A binder at this site on a bacterial thioredoxin domain-containing protein had to meet a chemically mixed surface. An exposed strand, target residues R133 to S139, offered backbone hydrogen bonds, while a neighbouring helix set two leucines, L152 and L156, beside the positive charges of R151 and R155. The structures and binding effects described here all came from models, and none is an experimental finding.

Target sequence: MRTPTALSLLLLGLSPLTWACKSEPPPAYVRLQGTAPTVADAPPSRALLIVFWASWCPPCRQETPQLVALAQAPPEDLQVVVFSHDETPQAVESFFKGPPPAPLHLRLDVDKRAGDAFGVDQLPVSVLLVDGRQVARFSGPREWDAGAMRRLLERLIREPPPSAPRPLD

Starting 84-residue minibinder: QKLPEKYDLDSKKLAKIFLRTILKYPNLSDEEIAKKVAEELKKNGYDIIDKETILEAVREMKKGKPSALFNFSAKEAEKLLKEE

Each step made substitutions in the binder and was compared with the parent, the best design up to that point.

## Step 1: L3I and A68Y

L3I and A68Y were examined together, and predicted binding was diminished. Binder loop residue L3 had lain along target Q134 to R137, and A68 against target E143. The variant could not be placed reliably on the target, so neither the altered branching nor the added bulk could be singled out.

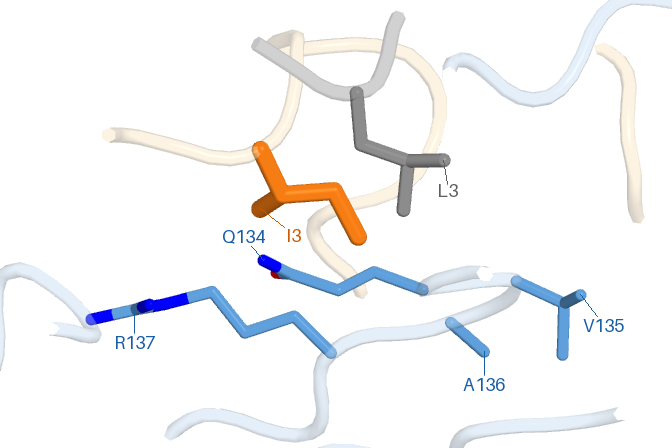
L3I near target Q134 to R137, with the old side chain gray, the new one orange and target residues blue. Only one of the repeated predictions is pictured each time, with dashes for its possible hydrogen bonds; a bond that most other predictions lack is treated as absent in the text.

## Step 2: Y7E and D50R

The predicted effect of Y7E with D50R was a reduction in binding. Binder Y7 had paired its backbone with target R137 and rested on P161, while D50 lay against target R155. No dependable pose emerged. Losing an aromatic ring or bringing positive charge toward the target's arginines could each have been responsible.

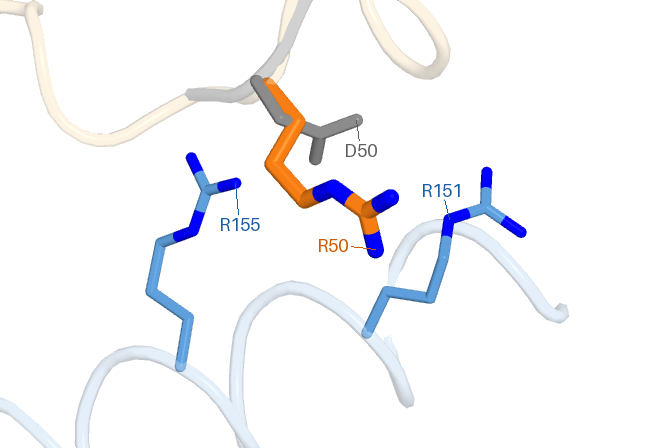
D50R, laid onto the parent's pose, near target R151 and R155.

## Step 3: D10Y and D50Y

Introduced into the parent, D10Y and D50Y produced a predicted loss in binding. Binder strand residue D10 had only grazed target S139 and R142, and the variant's placement was uncertain. As in step 2, the acid beside target R155 was removed, suggesting that its charge mattered, though neither step isolated it.

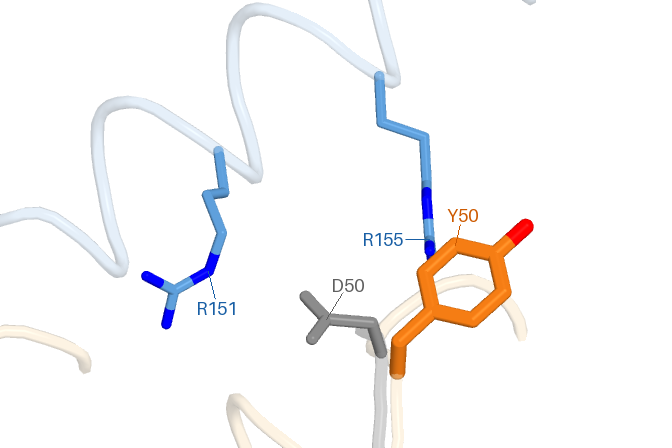
D50Y, laid onto the parent's pose, near target R151 and R155.

## Step 4: F70Y

The binder bearing F70Y was predicted to engage the target about as tightly as the parent. Binder loop residue F70 had brushed target P141 and R142, whereas tyrosine made no lasting contact. Binder Y7 gained contact with target V135, but S11 lost hydrogen bonds to target S139 and R142, and T53 left target A148. The parent was retained.

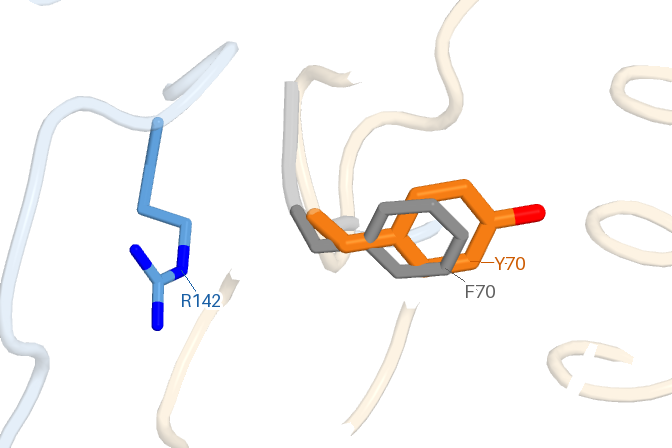
F70Y near target R142.

## Step 5: D47P

The D47P variant was judged highly beneficial for predicted binding and became the parent. Binder loop residue D47 had made no persistent contact, and proline only skimmed target R155. Elsewhere, binder L3 left target Q134 to A136, K6 gained packing and a hydrogen bond at Q134, and E5 reached target A164. Proline restricts the backbone, so it may have steadied the loop carrying binder I48 and D50.

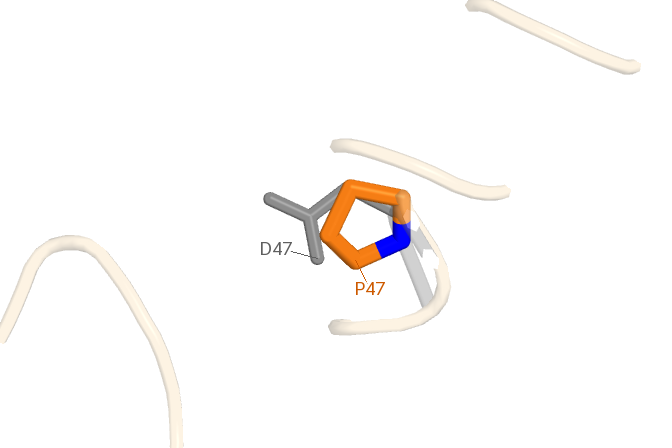
D47P, with no target residue close enough to be drawn.

## Step 6: L3P

With L3P, predicted affinity was similar to the parent's. Binder L3 by now only grazed target P162. Proline sat more fully against it, and binder E5 gained a hydrogen bond to the backbone of target A164. These peripheral contacts apparently added little, and L3P was not kept.

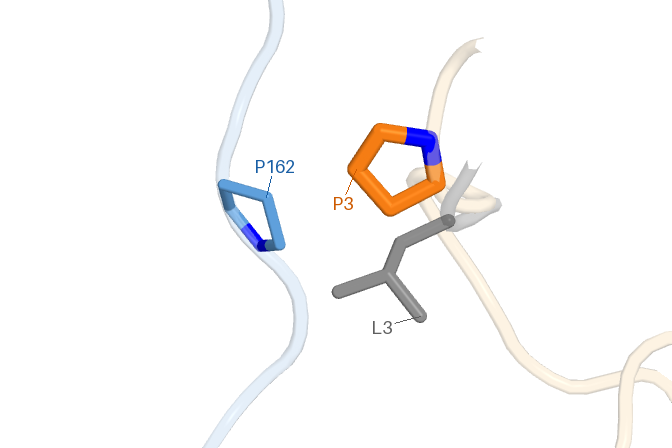
L3P near target P162.

## Step 7: E5W and T53W

E5W and T53W were examined next, and predicted binding was greatly diminished. Binder E5 had made a backbone hydrogen bond with target R133 and touched A164. Helical T53 had rested on target A148 and hydrogen-bonded to R151. The variant had no trustworthy pose, perhaps because one or both tryptophans were too bulky.

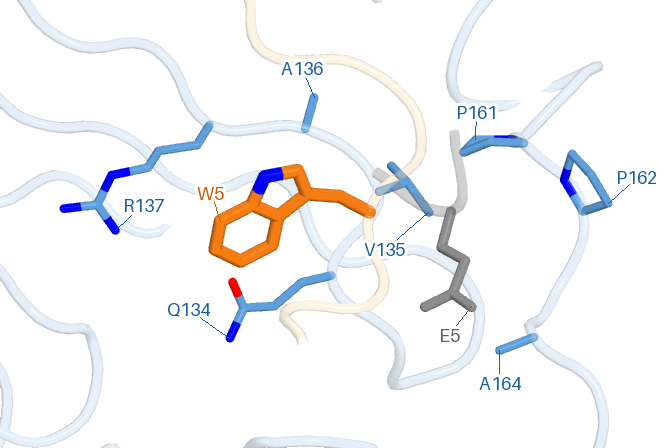
E5W, laid onto the parent's pose, near target Q134 to R137, P161, P162 and A164.

## Step 8: I49Y and E52S

The predicted effect of I49Y with E52S was a large reduction in binding. Binder loop residue I49 had lightly touched target L152 and R155, while helical E52 formed a salt bridge with target R151. The variant could not be positioned with confidence. Serine lacks the reach and charge for that bridge, although the tyrosine may also have interfered.

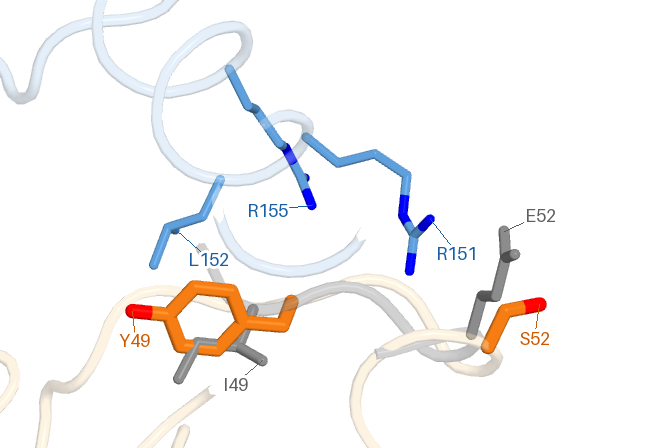
I49Y and E52S, laid onto the parent's pose, near target R151, L152 and R155.

## Step 9: K6I and A34E

K6I and A34E together produced a predicted gain in binding, and both were carried forward. Binder I6 gave up lysine's hydrogen bond to target Q134 but extended its packing from Q134 and V135 to A136. A branched hydrophobic residue plausibly suited this strand surface. Helical position 34 stayed clear of the target, but its contribution was not separated out.

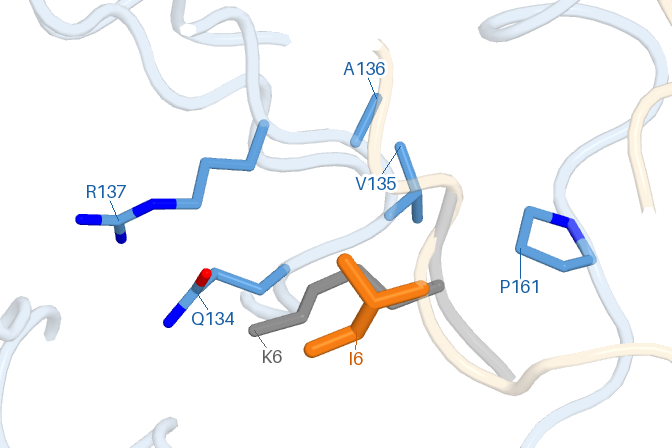
K6I near target Q134 to R137 and P161.

## Step 10: K63N and S67A

The binder bearing K63N and S67A was predicted to engage the target more tightly and became the parent. Neither helical position 63 nor loop position 67 made a sustained target contact before or after, so the contacts did not explain the gain.

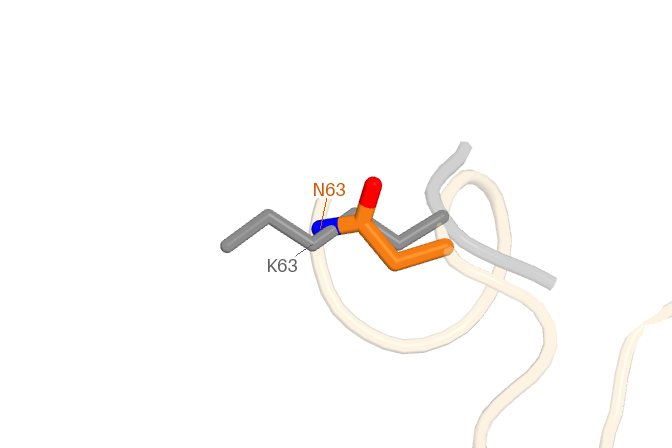
K63N, with no target residue close enough to be drawn.

## Step 11: P4A and E52Q

The variant with P4A and E52Q was judged detrimental to predicted binding. Binder P4's faint contacts with target P161 and P162 disappeared. Q52 still lay against target R151 but, being neutral, lost the salt bridge. This agreed with a need for charge there, though a looser loop at position 4 could have contributed.

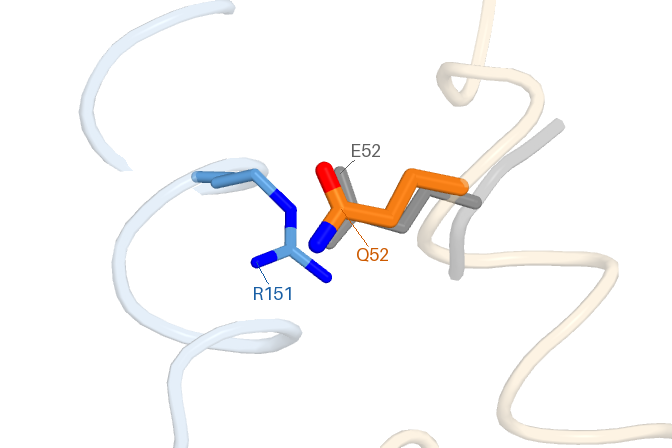
E52Q near target R151.

## Step 12: L9Q

With L9Q, predicted affinity was far lower than the parent's. Binder strand residue L9 had nestled against target F138, while its backbone hydrogen-bonded to target R137 and R142. No reliable pose was found for the variant. Glutamine can make the same backbone bonds, so the likely cost was a polar amide in a hydrophobic spot.

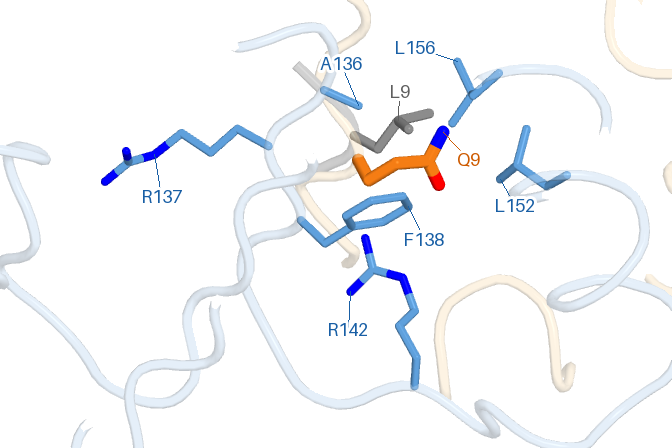
L9Q, laid onto the parent's pose, near target A136 to F138, R142, L152 and L156.

## Step 13: D8G and E52D

D8G and E52D were examined together, and predicted binding was sharply diminished. Binder position 8 grazed target R137 both before and after. D52 kept its charge but lost the salt bridge and scarcely reached target R151, suggesting that length mattered too. Glycine may also have destabilized the binder's strand.

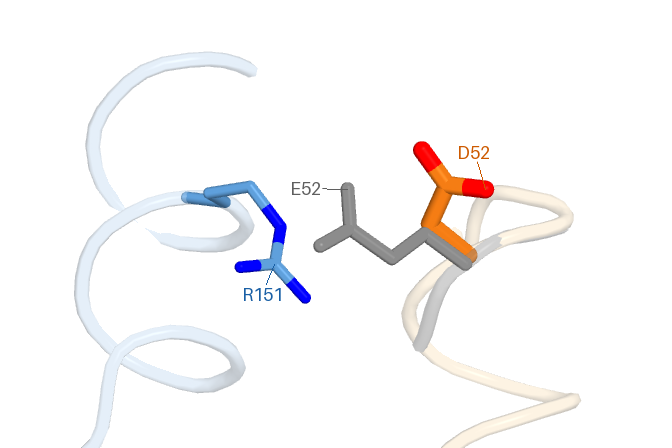
E52D near target R151.

## Step 14: F70I

The predicted effect of F70I was a reduction in binding. Both side chains only brushed target P141 and R142, so the contacts offered no explanation. Since tyrosine had been tolerated in an earlier parent, an aromatic ring may have helped shape this binder loop.

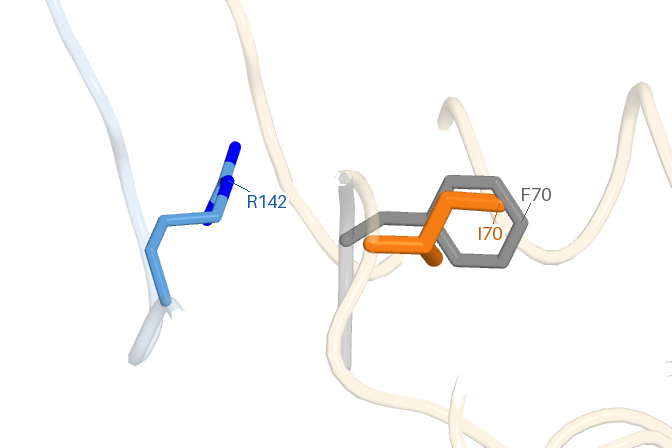
F70I near target R142.

## Step 15: L9F and I48P

L9F and I48P produced no net change in predicted binding, and neither was kept. Binder F9 preserved the backbone bonds and reached beyond target F138 to A136, L152 and L156, while S11 gained a hydrogen bond to target R142. Binder P48 kept its contacts with target R155 but lost isoleucine's hold on L152 and L156. The gains and losses may have cancelled.

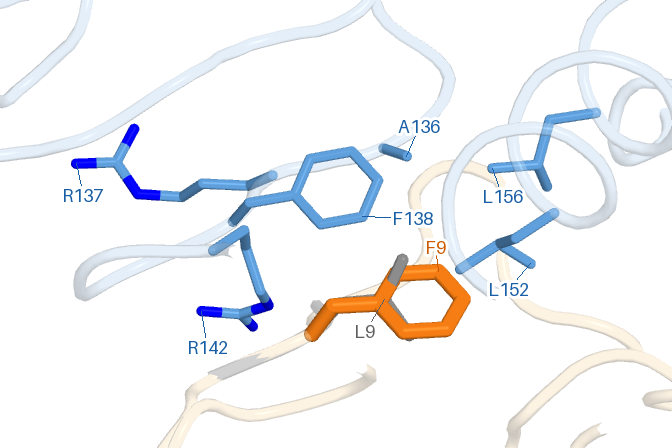
L9F near target A136 to F138, R142, L152 and L156.

## Step 16: I6G and I49R

The binder bearing I6G and I49R was predicted to engage the target much less tightly. Binder G6 only skimmed target Q134 to A136, Y7 lost target A136 and L156, and L3 lost target P162. Binder R49 came against target R155, pairing like charges. Either substitution could have outweighed the new contacts from binder S11 to target R142 and binder P47 to target L156.

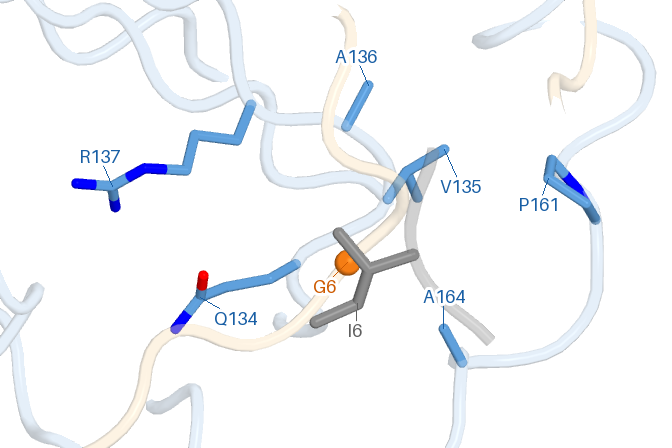
I6G near target Q134 to R137, P161 and A164.

## Step 17: L14Q and A68R

The variant with L14Q and A68R was judged detrimental to predicted binding. In the binder's first helix, Q14 turned a glancing contact with target R142 into a hydrogen bond. Binder R68 formed a salt bridge with target E143 and reached A146, but lost alanine's backbone bond with E143. Binder L69 gained target A148, and N71 moved from target P141 to E143. The new contacts perhaps failed to repay the lost backbone pairing or the removal of a helical leucine.

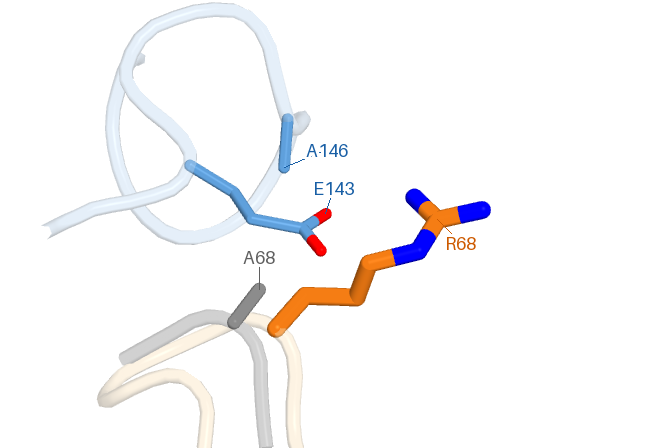
A68R near target E143 and A146.

## The final design

The best design came from step 10 and carried K6I, A34E, D47P, K63N and S67A. Its predicted binding was far better than the start's, and its interface was modelled with confidence.

Final sequence: QKLPEIYDLDSKKLAKIFLRTILKYPNLSDEEIEKKVAEELKKNGYPIIDKETILEAVREMKNGKPAALFNFSAKEAEKLLKEE

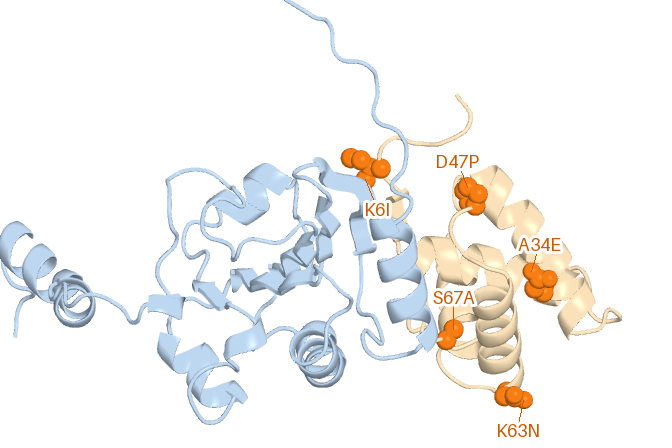
The final complex, with the target pale blue, the binder pale orange and side chains differing from the start as orange spheres.

## What the target wants

The predictions favored backbone pairing of binder Y7, L9 and S11 along target V135 to S139, supported by hydrophobic side chains: I6 over target Q134 to A136, Y7 against L156 and P161, and L9 against F138. Phenylalanine at binder position 9 was tolerated alongside I48P, whereas glutamine was strongly disfavored.

At the target's helix, the favored arrangement put binder I48 on L152 and L156, with D50, E52, T53 and E56 around R151. Position 52 appeared to need glutamate's charge and length, although it was never changed alone. Proline at binder position 47 gave the largest predicted gain, and an aromatic residue was preferred at 70.

Variants with glycine at binder positions 6 or 8, arginine or tyrosine at 49 or 50, or added bulk at 53 or 68 all had weaker predicted binding. Each carried a second substitution, so these were cautions rather than isolated effects.